The target is the ecdysteroid-regulated 16 kDa protein from Papilionidae.

Target sequence: MVEIRPCKKLPCKLKKGTEQFITIEFTPDTDFHDIKNKVSANVFGVNVPFIGVDGNSICSKVFTESDEKAECPLKAGTKYLYKDSFPILSFYPTIAVQVRWALQSSEKEFICFEVPAKIIQ

Starting nanobody, numbered sequentially along the chain: QVQLVESGGGLVQAGGSLRLSCAASGYEDEDVSMGWFRQAPGKEREGVAAMFDDKNSVLYADSVKGRFTISRDKGKNTVYLQMDSLKPEDTATYYCAAQSEESIFGVPDQWGQGTQVTVSS

A model of the two together, with the target as the first chain:
Amino acid sequence: MVEIRPCKKLPCKLKKGTEQFITIEFTPDTDFHDIKNKVSANVFGVNVPFIGVDGNSICSKVFTESDEKAECPLKAGTKYLYKDSFPILSFYPTIAVQVRWALQSSEKEFICFEVPAKIIQ
Amino acid sequence: QVQLVESGGGLVQAGGSLRLSCAASGYEDEDVSMGWFRQAPGKEREGVAAMFDDKNSVLYADSVKGRFTISRDKGKNTVYLQMDSLKPEDTATYYCAAQSEESIFGVPDQWGQGTQVTVSS
């Protein structure tokens, strides 16, 4: 389950100067000692990482189903929620993009999804 | 109907320069994002440079950053790719591309026929 707010329908309209919020539900298949974001967009065939989000550990932003803060290592078989936000910066171009969001543990991407989006003024 | 026509390709020695032009027709009052892709034999088409419709926003692939410059004539739908310090690995067919307001997420929807650039060692 992936939720992006305030997006209500695709493509998500990402207004410059605002923050977007993401919630990702996942259940590890092994114990995860660390989890890192891999977040980028393909823009005219060029892969552009989201500065400030891409490559960061997310362990401090993981919660249990009862909304209690969890800490790495995360236990196999337990359901968790990753909650984060990202700003839409004013220098981003006003175009339609496909945002690729992945979560990686031990160099293996265990969640990867793409979100069609349009950056707007 | 939108049409893109590339010109300026040719044969050049390593270290040399070429300037590609792309004339766009069929864009009336719209600012559009335009860019350049290239495809070498046996390889996938890759993005090279883009200029976005918010004026002055540009993007370059890492492999050409610092050597190639994308620009646009004021008031004209013509974009240029200045290619300096050319290397044999820059040999490819170069395509002009444009993204209209129609939603194809992060992918240009208009393409030129291509112009050949060959860089000899």

All structures and outcomes here are computer predictions, and none has been tested experimentally.

## Positions 99 and 106

What happens with lysine in place of the nanobody's Gln99 and asparagine in place of Gly106? The variant ranks worse than the starting design. In that design, these CDR3 residues rest against the target's Phe44 and form a backbone hydrogen bond with its Ala96, respectively. The variant cannot be placed reliably, so either mutation could be responsible.

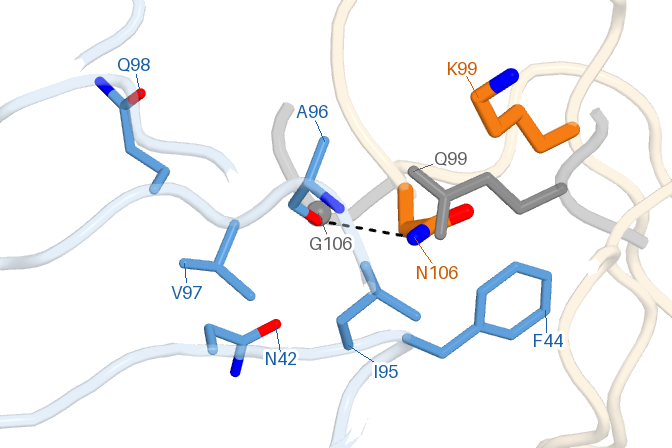
Lys99 and Asn106 near target Phe44 and Ala96, with old side chains gray, new ones orange and target residues blue. Each close-up shows one of several predicted models, with close polar atoms joined by dashes; the text counts only contacts that most of the models share.

## Positions 53 and 106

How about threonine in place of Asp53 in CDR2, with proline in place of Gly106? Computed binding rises sharply, and this becomes the working design. Proline trades glycine's backbone hydrogen bond for a seat against target Ala96, Val97 and Gln98, and may stiffen the loop.

Thr53 makes no lasting contact, but its neighbor Asp54 gains a salt bridge to target Lys16, contact with Pro93 and a hydrogen bond to the Thr94 backbone. Either mutation, or both, could drive the gain.

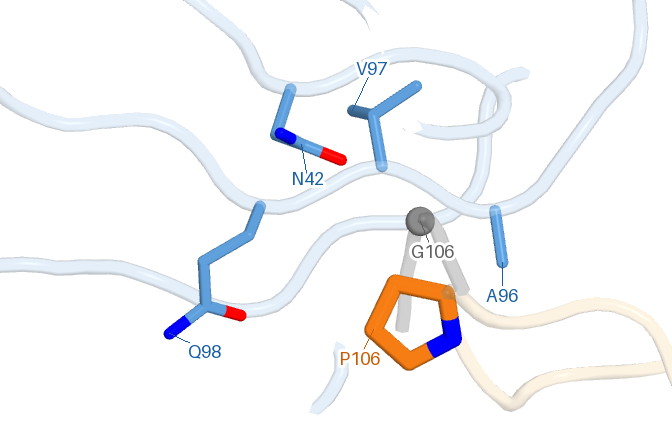
Proline in place of Gly106, beside target Ala96, Val97 and Gln98.

## Positions 52 and 54

Can CDR2 take arginine in place of Phe52 and tryptophan in place of Asp54? The pair is predicted to be very damaging. Phe52 lies on a greasy patch of target Val43, Phe44, Pro93 and Ile95, probably a poor home for a charge, and tryptophan cannot reproduce Asp54's salt bridge. No dependable binding mode emerges.

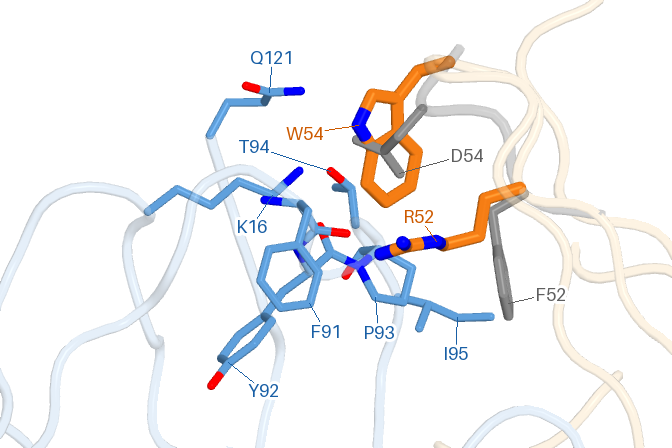
Arg52 and Trp54 laid onto the earlier pose, near target Lys16, Pro93 and Ile95.

## Positions 33 and 103

What does asparagine in place of Ser33 in CDR1 do alongside arginine in place of Ser103 in CDR3? The variant underperforms in silico. Asn33 meets target Phe44 more fully than serine does, but Arg103 drops a backbone hydrogen bond to target Lys118, perhaps through charge repulsion. CDR3 gains some contacts and loses others, and the Asp54 salt bridge disappears.

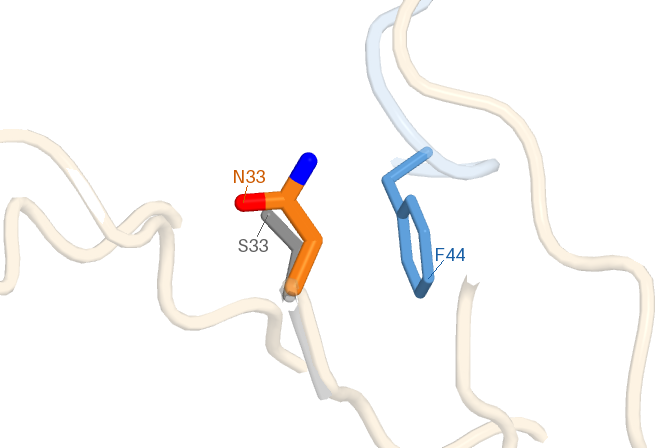
Asparagine in place of Ser33 beside target Phe44, with the old binder laid onto the new pose.

## Positions 97 and 98

Is there room at the base of CDR3 for tryptophan in place of Ala97 and isoleucine in place of Ala98? The variant ranks far worse. The nanobody's Ala97 sits against target Phe44, and Ala98 grazes it. The modelled complex becomes too uncertain to read, though crowding around that ring is a plausible cause.

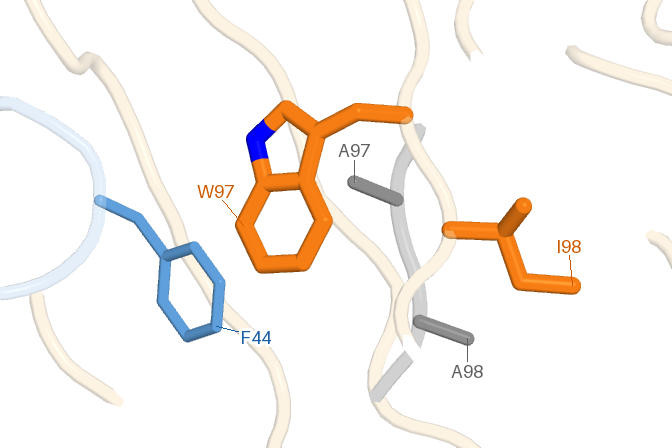
Trp97 and Ile98 near target Phe44.

## Positions 59 and 106

What about phenylalanine in place of Leu59 in CDR2 and leucine in place of Pro106? These mutations are expected to reduce affinity greatly. Leu59 nestles among target Val43, Val46 and Val48, while Pro106 covers Ala96 through Gln98. The variant has no reliable placement, and since both replacements are hydrophobic, shape or loop rigidity may be the issue.

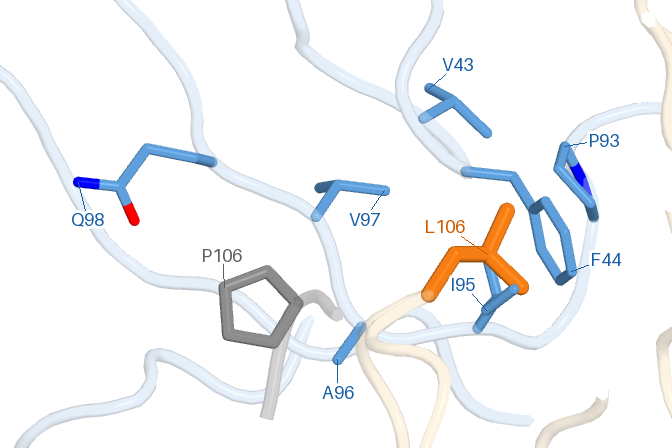
Leucine in place of Pro106, laid onto the earlier pose near target Ala96, Val97 and Gln98.

## Positions 54 and 97

How does the design fare with glycine in place of Asp54 and leucine in place of Ala97? Computed binding falls steeply. Glycine has no side chain to offer target Lys16 or Thr94, and leucine adds bulk where alanine already meets target Phe44. Either could explain why the prediction settles on no clear arrangement.

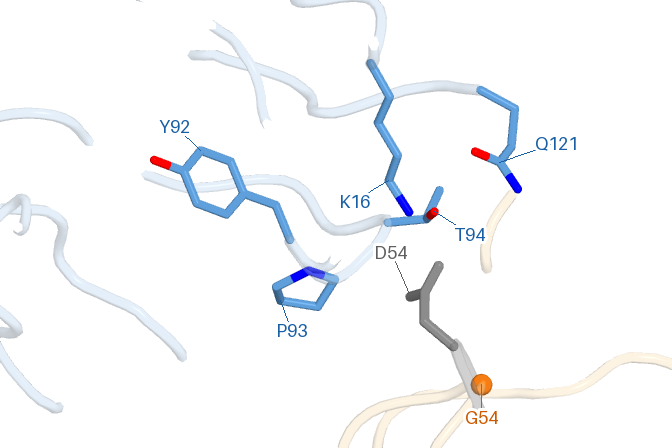
Glycine in place of Asp54, near target Lys16, Pro93 and Thr94.

## Positions 31, 52 and 101

What follows from tyrosine in place of Asp31, asparagine in place of Phe52 and lysine in place of Glu101? The trio underperforms badly in silico, and its docking is uncertain. Asp31 in CDR1 has no regular target partner. The likelier culprits are the loss of Phe52's hydrophobic ring and a new positive charge at CDR3 position 101, whose backbone bonds to target Lys118.

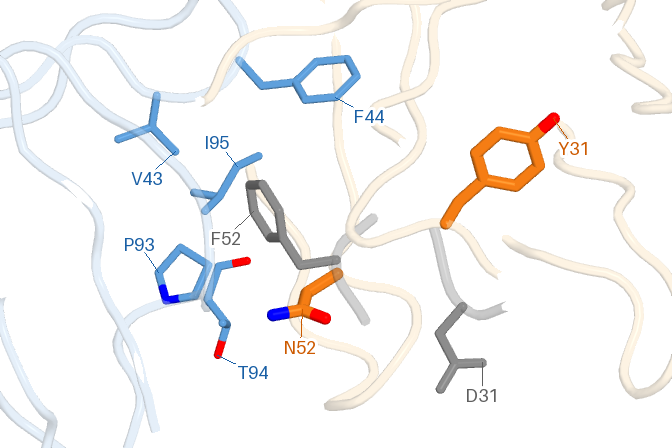
Asn52 and Tyr31 laid onto the earlier pose, with target Val43, Phe44, Pro93 and Ile95.

## Positions 101 and 104

How does CDR3 respond to leucine in place of Glu101 and aspartate in place of Ile104? The variant ranks better and becomes the working design. Leu101 keeps glutamate's contact with target Thr94 and its backbone hydrogen bond to Lys118. Asp104 still touches target Pro11 and adds a salt bridge to Lys118.

The nanobody's Glu102 backbone now bonds to that lysine too, and Gln99 bonds to the target's Ala96 backbone. A better placed negative charge may explain the gain, though neither mutation is tested alone.

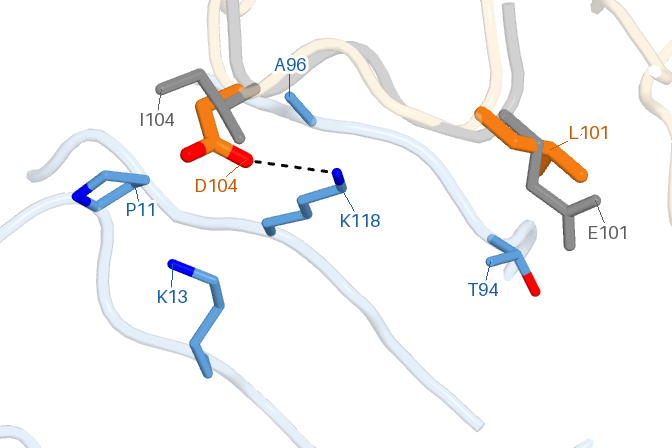
Asp104 and Leu101 with target Pro11, Thr94 and Lys118.

## Positions 33 and 59

What if lysine goes in place of Ser33 and phenylalanine in place of Leu59? The combination is predicted to be highly damaging. Lys33 reaches target Phe44, while Phe59 swaps Val46 for Pro93 and the nanobody shifts. Phe52 and Asp54 both lose target Pro93, and the Lys16 salt bridge breaks. The larger side chains may be pushing CDR2 out of position.

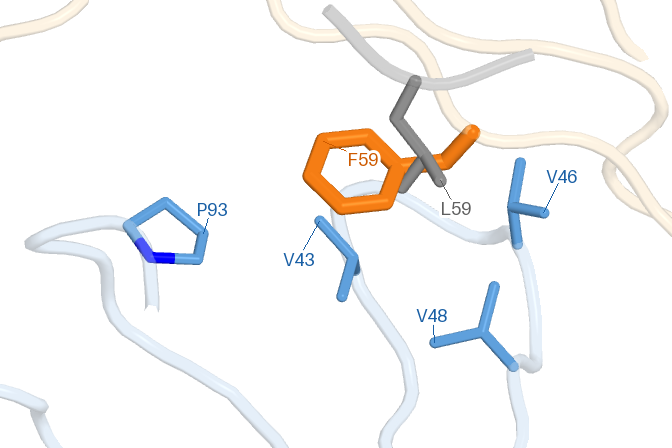
Phenylalanine in place of Leu59, with target Val43, Val46, Val48 and Pro93.

## Positions 33, 105 and 107

What comes of threonine in place of Ser33, tyrosine in place of Phe105 and glutamate in place of Val107? Computed binding goes up, and all three enter the working design. Thr33 settles against target Phe44 and Ile95, which serine only brushes.

In CDR3, Tyr105 skims target Ala96 as phenylalanine does, position 107 remains without a partner, and Gln99 loses its bond to Ala96. Threonine's extra methyl group is the most visible explanation, but its share is not isolated.

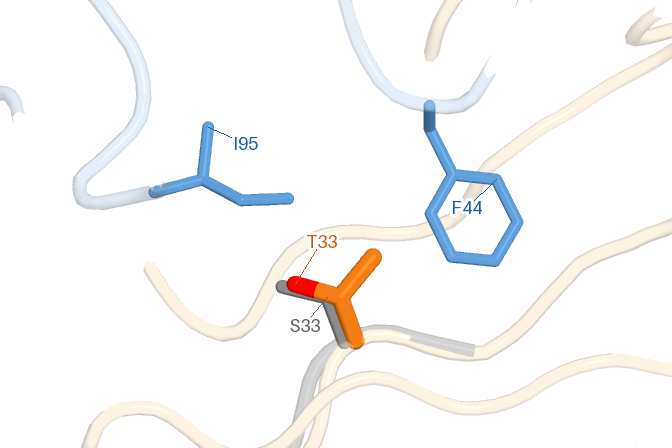
Threonine in place of Ser33, beside target Phe44 and Ile95.

## Positions 52 and 53

How do asparagine in place of Phe52 and glycine in place of Thr53 compare? The variant ranks far worse. Asn52 keeps target Pro93 and hydrogen-bonds to the Thr94 backbone, but gives up Val43 and Ile95. Gly53 loses a faint touch on Thr94, and Asp54 sits less closely against the target. The new polar contacts, including a salt bridge from Asp104 to target Lys13, apparently cannot repay the lost hydrophobic cover.

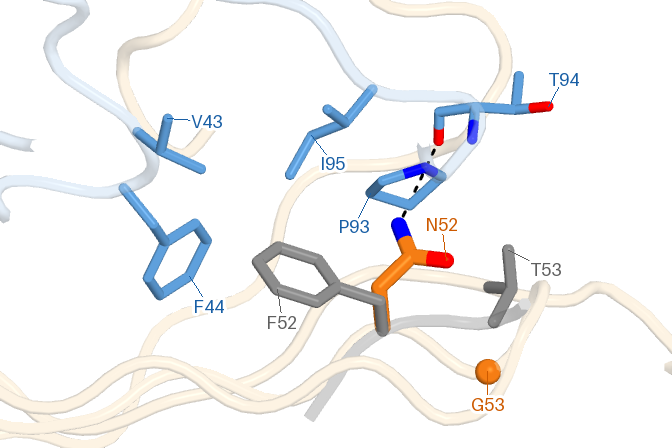
Asn52 and Gly53 with target Val43, Pro93, Thr94 and Ile95.

## Positions 54, 97 and 101

What is the effect of serine in place of Asp54, aspartate in place of Ala97 and alanine in place of Leu101? Predicted affinity drops heavily, with no trustworthy structure to inspect. Serine cannot form the salt bridge to target Lys16, aspartate brings a charge to the Phe44 contact, and alanine offers Thr94 less surface. Any of these could contribute.

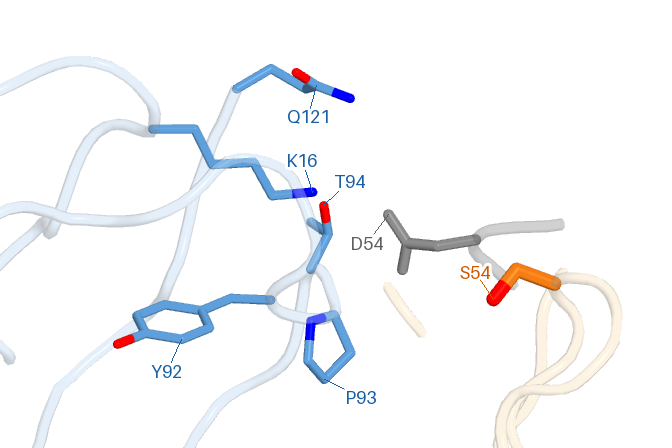
Serine in place of Asp54, near target Lys16, Pro93 and Thr94.

## Positions 54, 99 and 108

What about threonine in place of Asp54, serine in place of Gln99 and isoleucine in place of Pro108? The variant underperforms by a wide margin in silico. Thr54 only grazes target Pro93 and Thr94, without aspartate's salt bridge or hydrogen bonds. In CDR3, Ser99 and Ile108 keep target Phe44, but Ser99 misses Ile95, and Glu102 lets go of Lys118. These losses probably outweigh Tyr105's new contact with target Pro11.

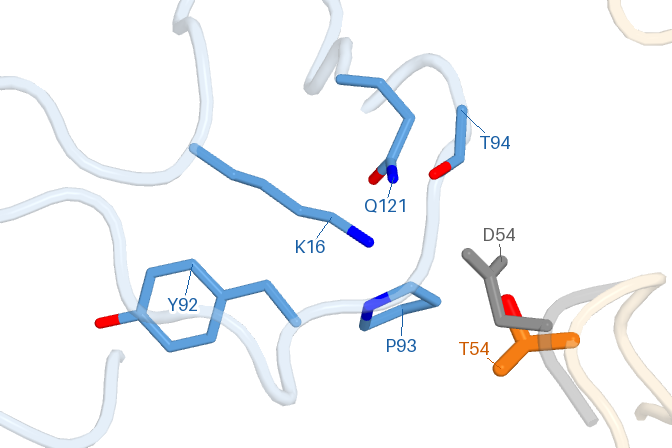
Threonine in place of Asp54, with target Lys16, Pro93 and Thr94.

## Positions 34 and 105

What changes with aspartate in place of Met34 in CDR1 and tryptophan in place of Tyr105? The pair is predicted to be tolerated, ranking about level, and is not carried forward. Position 34 skims target Phe44 either way. Trp105 reaches target Pro11 and Pro116, Asp104 pairs with Lys13, and Gln99 regains its bond to Ala96. Asp54, however, loses several contacts, including its salt bridge, so gains and losses may cancel.

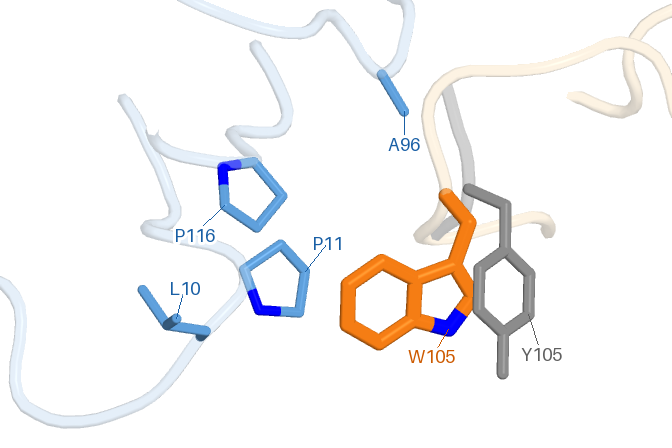
Tryptophan in place of Tyr105, with target Pro11, Ala96 and Pro116.

## Positions 35 and 103

Can the nanobody accept arginine in place of Gly35 in CDR1 and tryptophan in place of Ser103? The variant ranks much worse and has no clear docking position. Gly35 lies at the edge of target Phe44, where there may be little room for a side chain. Ser103 bonds to target Lys118 through its backbone, so any harm from tryptophan could be indirect.

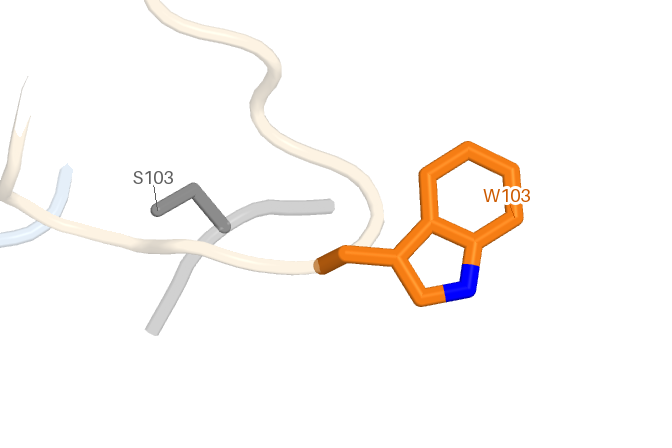
Tryptophan in place of Ser103, laid onto the earlier pose, with no target residue close enough to draw.

## Positions 35 and 52

What results from serine in place of Gly35 and lysine in place of Phe52? The mutations are expected to reduce affinity sharply, and the complex is again unresolved. Lysine brings a charge where Phe52 covers target Val43, Pro93 and Ile95. That could suffice, so serine's own effect beside target Phe44 remains unknown.

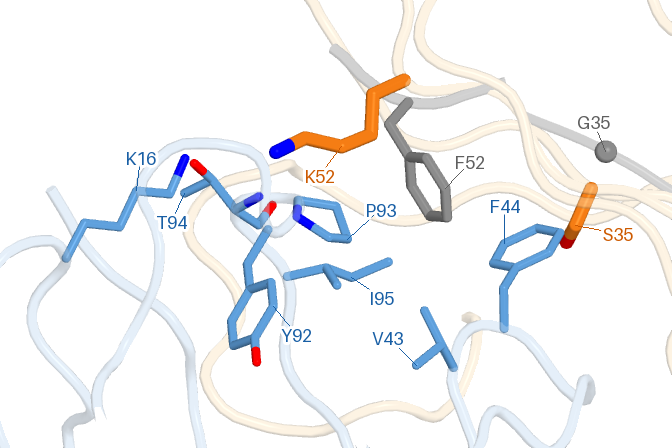
Lys52 and Ser35 laid onto the earlier pose, near target Val43, Phe44, Pro93 and Ile95.

## What the target wants

The best design carries Thr33, Thr53, Leu101, Asp104, Tyr105, Pro106 and Glu107. It ranks far better than the start, and its interface is predicted with confidence.

Final sequence: QVQLVESGGGLVQAGGSLRLSCAASGYEDEDVTMGWFRQAPGKEREGVAAMFTDKNSVLYADSVKGRFTISRDKGKNTVYLQMDSLKPEDTATYYCAAQSLESDYPEPDQWGQGTQVTVSS

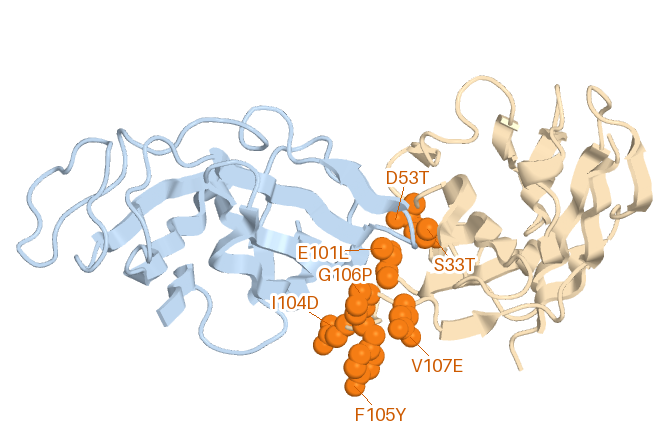
The final complex, with the target pale blue, the nanobody pale orange and side chains that differ from the start as orange spheres.

The predictions favor a snug cradle for target Phe44, built from the nanobody's Thr33, Phe37, Ala50, Ala97, Gln99 and Pro108, with small residues at 35 and 97. Nearby, they favor an aromatic ring at 52 over target Val43, Pro93 and Ile95, leucine at 59 among the three valines, and proline at 106 against Val97 and Gln98.

Around this core, they favor aspartates at 54 and 104 to pair with target Lys16 and Lys118, the latter also held by the backbone of nanobody residues 101 to 103.

The changes to avoid appear to be polar or charged residues at 52, bulk or charge at 97, phenylalanine at 59, loss of Asp54, and positive charges near target Lys118. Because every variant combines mutations, each of these preferences is an inference.